Scientist: The target is a DUF6497 family protein from Roseobacteraceae, possibly one domain of it: MSSALANPLPVDLPSGQDVSLQEVLLDEGTGELWVRFRFLAPQIARDAALISYEQAAPDMDYLCQTLALAYLRQHDLDPSRVVISLADRDVAFGQMDASATQFFESYRPDGDSCIWEAF

The starting binder is a nanobody: EVQLVESGGGLVQAGESLRLSCAASGSTDGIIAMGWYRQPPGKQREGVAAINFRDQIAYAESVKGRFAISKANAKNTVYLQMNSLRPEDTAVYYCKVVYNFTAYWGQGTQVTVSS

The predicted pose of the binder on its target:
Amino acid sequence: MSSALANPLPVDLPSGQDVSLQEVLLDEGTGELWVRFRFLAPQIARDAALISYEQAAPDMDYLCQTLALAYLRQHDLDPSRVVISLADRDVAFGQMDASATQFFESYRPDGDSCIWEAF
Amino acid sequence: EVQLVESGGGLVQAGESLRLSCAASGSTDGIIAMGWYRQPPGKQREGVAAINFRDQIAYAESVKGRFAISKANAKNTVYLQMNSLRPEDTAVYYCKVVYNFTAYWGQGTQVTVSS
Repeated sequence: MSSALANPLPVDLPSGQDVSLQEVLLDEGTGELWVRFRFLAPQIARDAALISYEQAAPDMDYLCQTLALAYLRQHDLDPSRVVISLADRDVAFGQMDASATQFFESYRPDGDSCIWEAF
Repeated sequence: EVQLVESGGGLVQAGESLRLSCAASGSTDGIIAMGWYRQPPGKQREGVAAINFRDQIAYAESVKGRFAISKANAKNTVYLQMNSLRPEDTAVYYCKVVYNFTAYWGQGTQVTVSS
């Protein structure tokens, strides 16, 4: 158990689910800076059937628009991409876990906006 | 479980326009994104434009301002309006649909832009 994940974020997500920030990764593996915000979100577990991808996608938009952009400004970061990910359990970055449910979205930060990036 | 029917490709001169369409049929409840990729001669397939179920749109930088993606909600159909075509837009264009976290691809349609 990670103590960094003990406190759910005090935010009202569109879906109503509670999430906690697992970690923030600064990833330069592509030759550009990507900042990955990884959240623990138990309610997306597929066997629980509480929060579907369609319900969680607006949550990820909200987290990018609010938490991620604020983090970038606070730490003076200028990445080409922000990635928001939700996982129903603690999964190490880069590992496959067939029993885990994971959702993610990628965005290009543009001033005060997160622009959805499909590519 | 999802079938895709593409149309609209062809041969045009630089500066002209084409409109591609892609209709998804079958079990279409749960489509989360639709879009277009292209494979230029001798190059890897690349993203062109996509639209998701939240009506958010993404464009490749090389097509911004010239191409426009749209959808007809009731028809599960996505369109790509390609204006001010350039020779470098020559490629096989593929429709892609994401349904139940599985990507489905169309057969591809050739777009050739001559100078």

Numbering each chain sequentially, with no antibody scheme, where do they meet?

Colleague: On the target's helices, binder Ile32 in CDR1 rests against Tyr53, and binder Phe53 in CDR2 covers Tyr53, Glu54 and Ala57. Binder Arg54 and Gln56 reach an acidic patch around target Asp61. Much of CDR2 gathers around the target's strand residue Trp116 and the loop running on to Phe119. Every structure I describe, and every rise, fall or lack of change in binding, is computed rather than measured.

Scientist: With the starting design as the reference, assume F101G is introduced. Is binding predicted to drop?

Colleague: No, it's predicted to stay about level. Binder Phe101 in CDR3 lies against target Tyr53 and Phe103, while glycine makes no lasting contact. That suggests the ring adds little overall. The reference keeps Phe101.

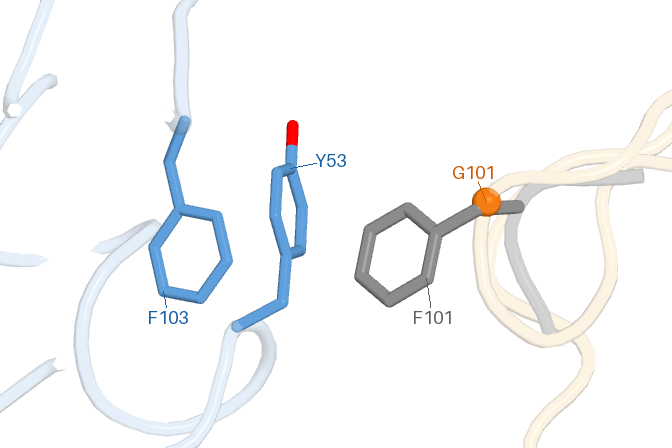
F101G beside target Tyr53 and Phe103, with the old side chain in gray, the new residue in orange and target residues in blue. Throughout, dashed lines are the polar contacts of just the one model drawn; the discussion ignores those that don't recur across predictions.

Scientist: Say we engineer R54W into the binder. Gain, loss, or no real change?

Colleague: A large predicted loss. Binder Arg54 lies along target Ala57 and Pro58 and forms salt bridges with Asp61 and Glu105. The mutant has no reliable placement on the target, probably because a bulky, neutral ring cannot pair with those acids.

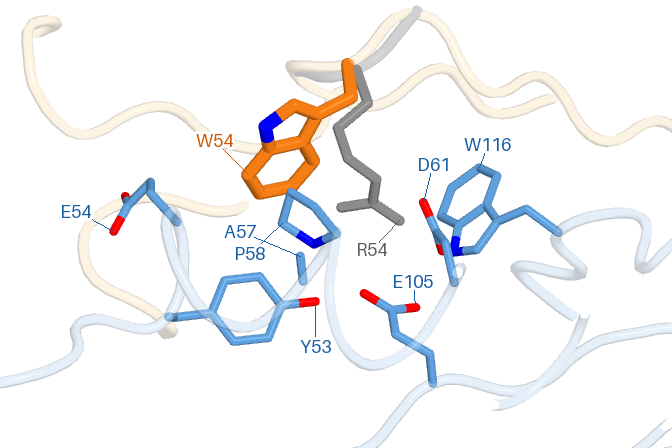
R54W laid onto the reference pose, near target Ala57, Pro58, Asp61 and Glu105.

Scientist: What verdict would you give N52D?

Colleague: Unfavourable; predicted binding falls sharply. Binder Asn52 in CDR2 sits against target Trp116, and with aspartate no convincing complex emerges. The two side chains are almost the same shape, so the likely cost is burying a negative charge near an already acidic surface.

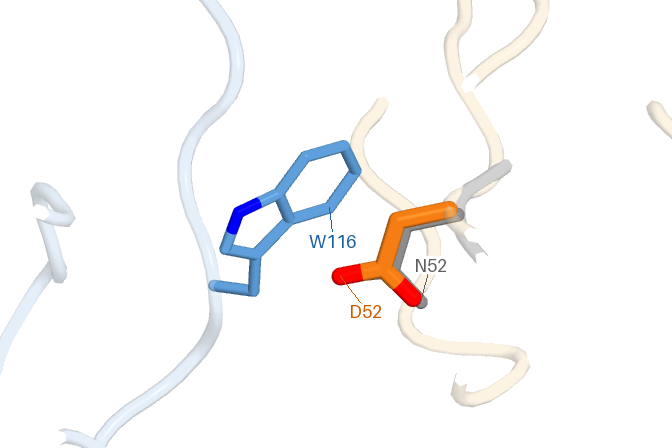
N52D laid onto the reference pose, beside target Trp116.

Scientist: Is R54T/Y59W tolerated without loss of affinity?

Colleague: No, modelled affinity drops heavily, and the binding position becomes uncertain. Threonine is short and neutral, so it cannot replace binder Arg54's salt bridges. Binder Tyr59, also in CDR2, only grazes target Glu117 and Phe119. Losing arginine could explain the result, but the two effects aren't separated.

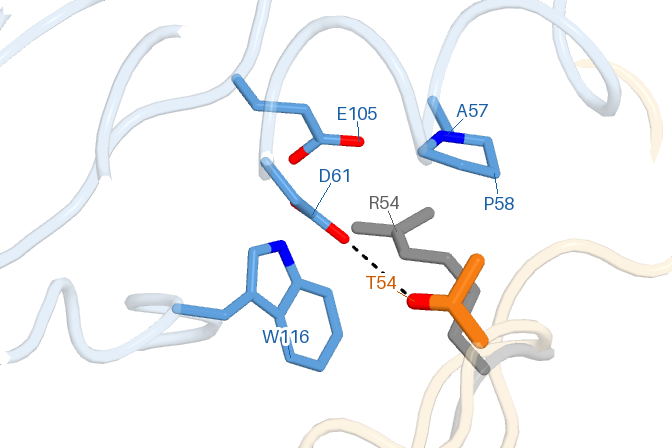
The R54T change, with target Ala57, Pro58, Asp61 and Glu105.

Scientist: Could G30L weaken the interaction?

Colleague: Yes, it's predicted to weaken it. Binder Gly30 in CDR1 brushes target Glu54, and leucine finds no stable contact to show for its extra bulk. The loop may need glycine's flexibility, but the contacts don't settle the cause.

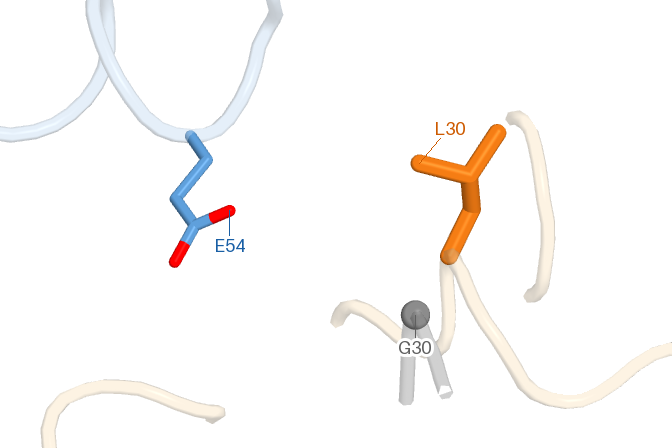
G30L near target Glu54.

Scientist: Assume Q56K/F101I is introduced. Is binding predicted to drop?

Colleague: Yes, steeply, and the mutant can't be placed with confidence. Binder Gln56 hydrogen-bonds to target Asp61 and leans on Trp116, while binder Phe101 meets target Tyr53 and Phe103. Since removing that ring earlier mattered little, I suspect lysine fits poorly where the amide sat, despite the nearby acid. Neither change is isolated, though.

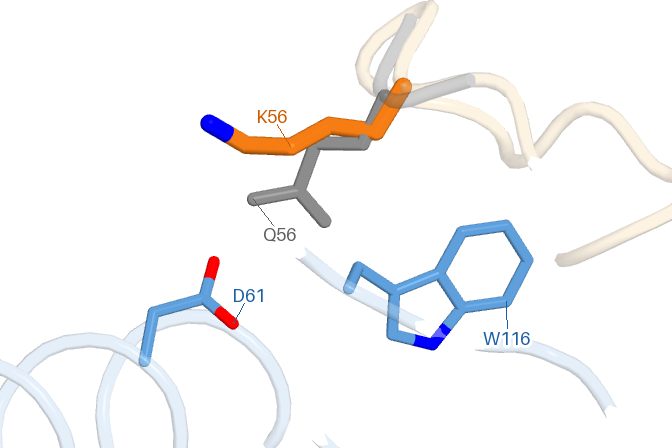
The Q56K change, with target Asp61 and Trp116.

Scientist: Say we build in A33V. Gain, loss, or no real change?

Colleague: A predicted gain. Binder Ala33 in CDR1 has no consistent contact, whereas valine reaches target Trp116. Its two extra methyl groups plausibly fill a gap beside the indole ring, burying more nonpolar surface. This mutant becomes the reference.

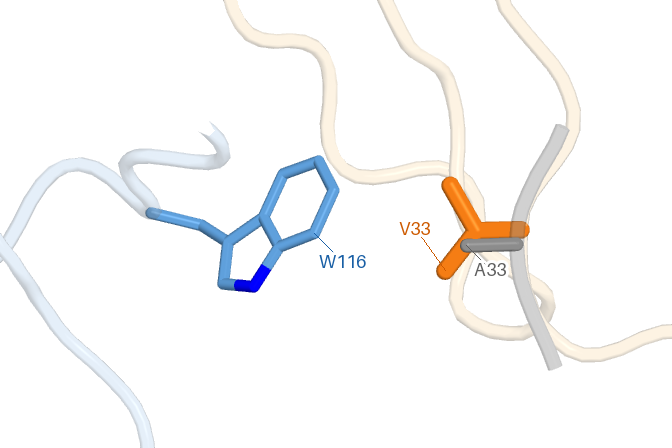
A33V beside target Trp116.

Scientist: What's your verdict on R54E?

Colleague: Unfavourable; computed binding goes far down, with no well-defined complex. Binder Arg54 offers a positive charge to target Asp61 and Glu105. Glutamate would put a third acid among them, presumably turning attraction into repulsion.

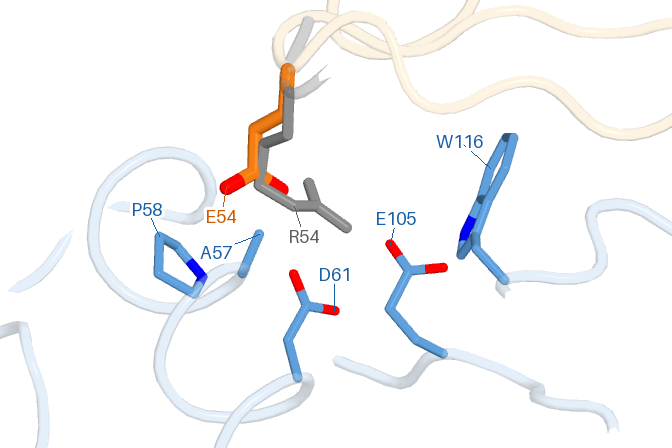
R54E with target Ala57, Pro58, Asp61 and Glu105.

Scientist: Is F53K tolerated without loss of affinity?

Colleague: No, predicted affinity is lost. In the reference, binder Phe53 lies against target Glu54 and Ala57. Lysine trades that packing for a salt bridge to Glu54, and binder Ala58 also loses contact with target Ala118. The new charge pair apparently doesn't repay the lost fit of the ring.

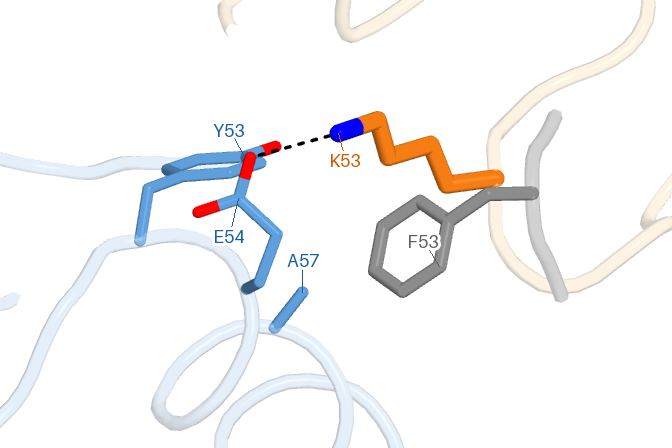
F53K with target Tyr53, Glu54 and Ala57.

Scientist: Could A58S weaken the interaction?

Colleague: Unlikely; it's expected to strengthen it. Binder Ala58 in CDR2 nestles against target Trp116, Glu117, Ala118 and Phe119. Serine keeps those contacts and adds hydrogen bonds to the backbone of Trp116 and Ala118, while binder Arg54 gains packing against target Asp61. The hydroxyl seems small enough to fit while satisfying backbone polar groups. The reference now carries A33V/A58S.

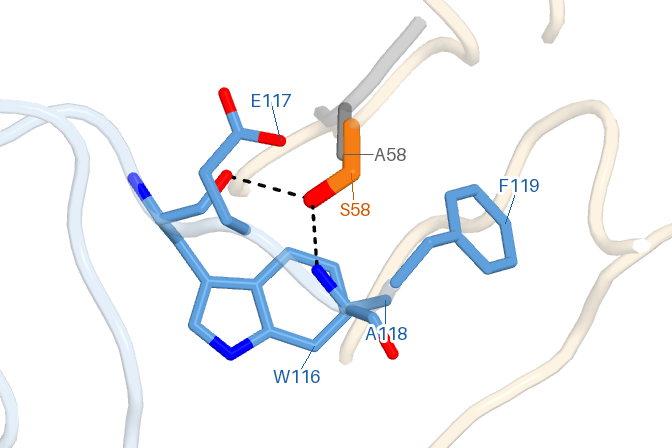
A58S with target Trp116, Glu117, Ala118 and Phe119.

Scientist: Assume R54W/Q56N goes in. Is binding predicted to drop?

Colleague: Yes, by a lot, leaving no dependable binding position. Both original binder residues engage target Asp61, Arg54 by a salt bridge and Gln56 by a hydrogen bond. Tryptophan removes the charge and asparagine shortens the amide's reach. R54W is already very damaging alone, so this says little about Q56N.

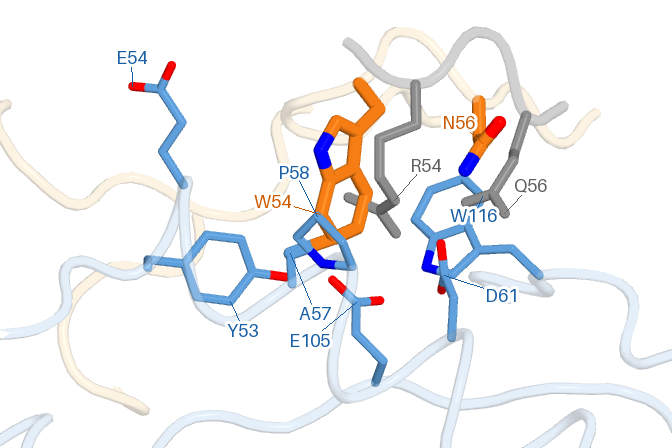
R54W/Q56N with target Ala57, Asp61, Glu105 and Trp116.

Scientist: Say we engineer in N52I. Gain, loss, or no real change?

Colleague: A large computed loss. Binder Asn52 contacts target Trp116, but the isoleucine mutant finds no clear way to dock. Being hydrophobic is evidently not enough beside this ring. Together with N52D, it suggests the position needs a compact, neutral, polar group.

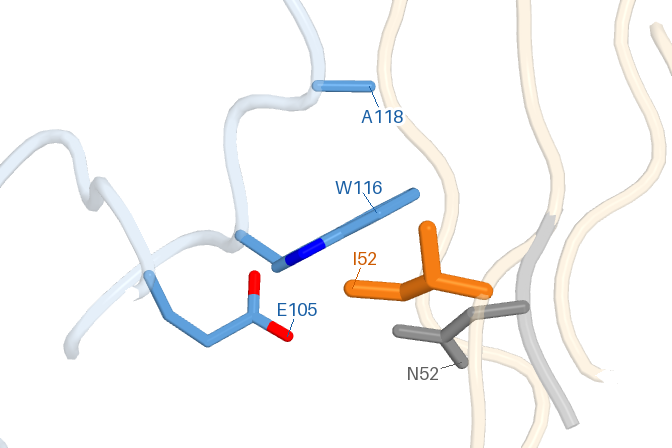
N52I laid onto the reference pose, near target Glu105, Trp116 and Ala118.

Scientist: What verdict would you give V33I/S58R?

Colleague: Unfavourable; predicted binding goes down sharply, and the complex is poorly defined. Binder Val33 and Ser58 both touch target Trp116, and serine also hydrogen-bonds to the target backbone. Both replacements are larger, so crowding is plausible, especially from arginine, though the blame can't be divided.

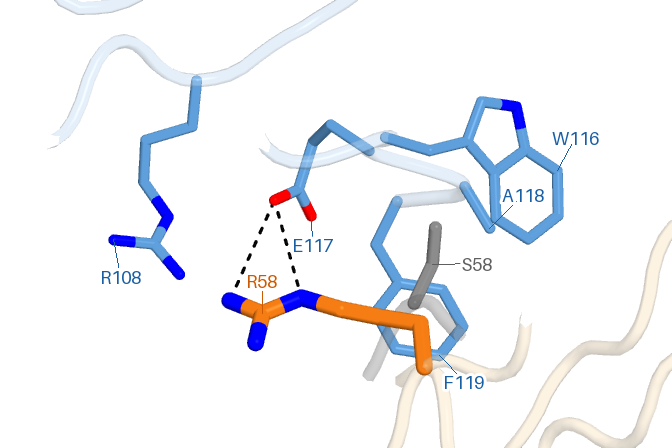
The S58R change, with target Arg108 and Trp116 through Phe119.

Scientist: Is I57T/F101K tolerated without loss of affinity?

Colleague: Yes, and predicted affinity even improves. Binder position 57 in CDR2 only skims target Trp116, whether isoleucine or threonine. Binder Phe101 touches target Tyr53, while lysine has no persistent partner. These contacts don't explain the gain. Extra positive charge might suit an acidic target, but neither change can be credited alone. Both join the reference, making it A33V/I57T/A58S/F101K.

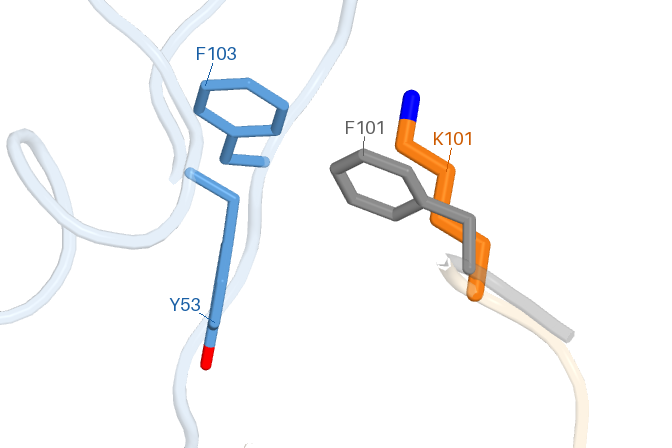
The F101K change, with target Tyr53 and Phe103.

Scientist: Could N52Y/Y59E weaken the interaction?

Colleague: Yes, it's predicted to weaken it greatly, with no trustworthy docking. Tyrosine may be too large for binder Asn52's place against target Trp116. Binder Tyr59 has only glancing contact with target Glu117 and Phe119, but glutamate there would bring two acids near each other. Either change could contribute.

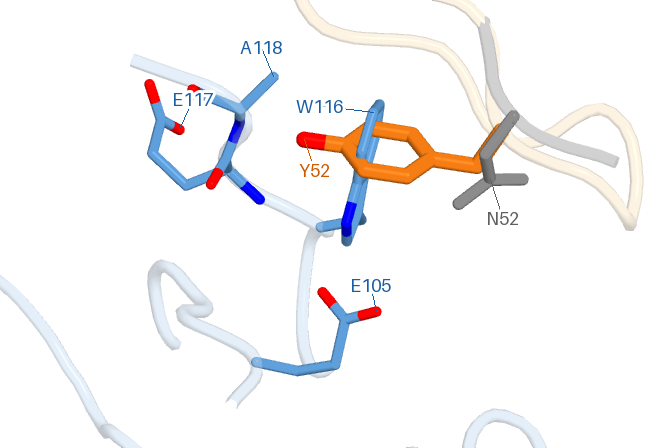
The N52Y change laid onto the reference pose, near target Glu105, Trp116, Glu117 and Ala118.

Scientist: Assume F53Y is introduced. Is binding predicted to drop?

Colleague: Yes, and by a large amount. Binder Phe53 covers target Glu54 and Ala57. Tyrosine still touches Glu54 and hydrogen-bonds to its backbone, but loses Ala57. Meanwhile, binder Arg54 loses its packing against target Asp61 and its salt bridge to Glu105. Accommodating one hydroxyl seems to disturb the neighbouring arginine.

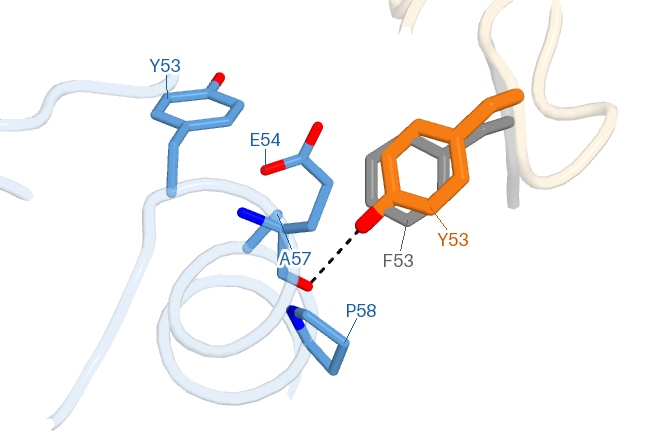
F53Y with target Tyr53, Glu54, Ala57 and Pro58.

Scientist: Say we engineer G30D/A50S into the binder. Gain, loss, or no real change?

Colleague: A predicted loss. Where binder Gly30 scarcely meets target Glu54, aspartate puts a like charge close by. At binder position 50 in CDR2, serine keeps alanine's contacts with target Trp116 and Phe119. Repulsion could be responsible, as could a hydroxyl placed among aromatic rings.

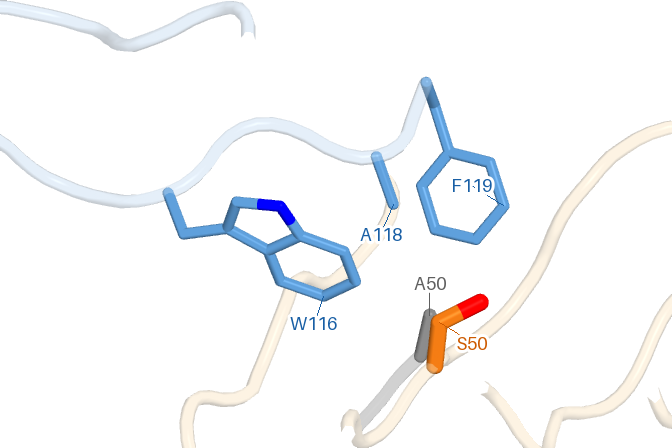
The A50S change, with target Trp116, Ala118 and Phe119.

Scientist: What's your verdict on R54K?

Colleague: Unfavourable; predicted binding goes down. Lysine keeps the salt bridge to target Asp61, but loses the one to Glu105 and the packing against Ala57, Pro58 and Asp61. The drop is milder than with the other replacements for binder Arg54. Charge therefore seems to help, while arginine's broad guanidinium group is better able to span both acids.

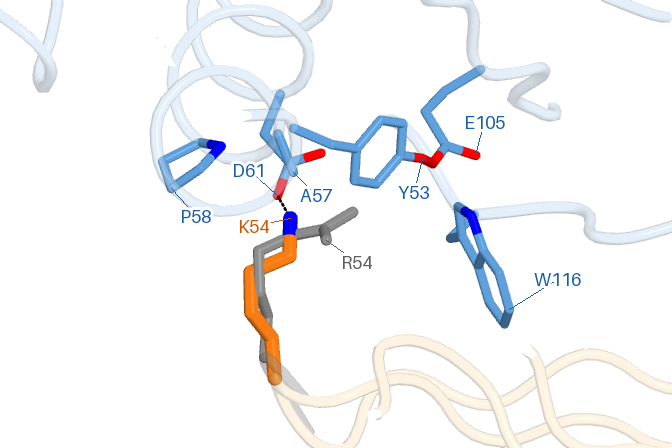
R54K with target Ala57, Pro58, Asp61 and Glu105.

Scientist: Which design comes out best overall?

Colleague: The one carrying A33V/I57T/A58S/F101K. It's predicted to bind far better than the start, although confidence in its modelled interface is only moderate. Its sequence is: EVQLVESGGGLVQAGESLRLSCAASGSTDGIIVMGWYRQPPGKQREGVAAINFRDQTSYAESVKGRFAISKANAKNTVYLQMNSLRPEDTAVYYCKVVYNKTAYWGQGTQVTVSS

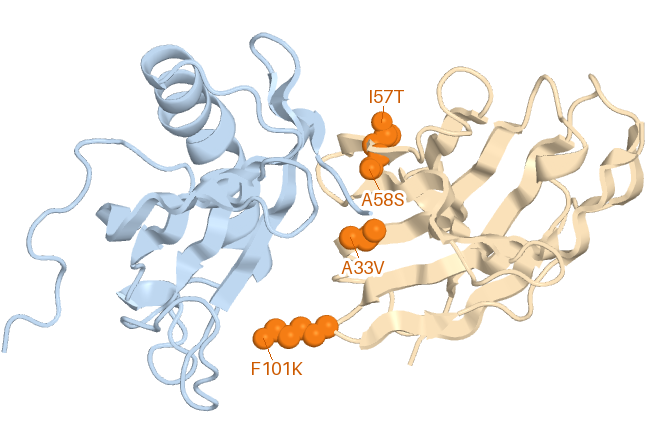
The final complex, with the target in pale blue, the binder in pale orange and the A33V/I57T/A58S/F101K side chains as orange spheres.

Scientist: So what does this target want from a binder?

Colleague: The predictions favour an interface carried mainly by CDR2. On the helical side, they favour binder Arg54 bridging target Asp61 and Glu105, with binder Phe53 against target Glu54 and Ala57. Binder Gln56 adds a hydrogen bond to Asp61, though it is only ever changed alongside another residue.

Around target Trp116 and the following loop, they favour compact binder side chains: valine at 33 for nonpolar packing, asparagine at 52, serine at 58 for backbone hydrogen bonds, and probably alanine at 50. Binder position 101 needs no aromatic ring, and lysine there is favoured in combination with Thr57.

They argue against replacing binder Arg54 or Phe53 even with close relatives, crowding target Trp116, putting leucine at binder position 30, or bringing acids toward this acidic surface. A new salt bridge or hydrogen bond looks worthwhile here only when the existing packing survives it.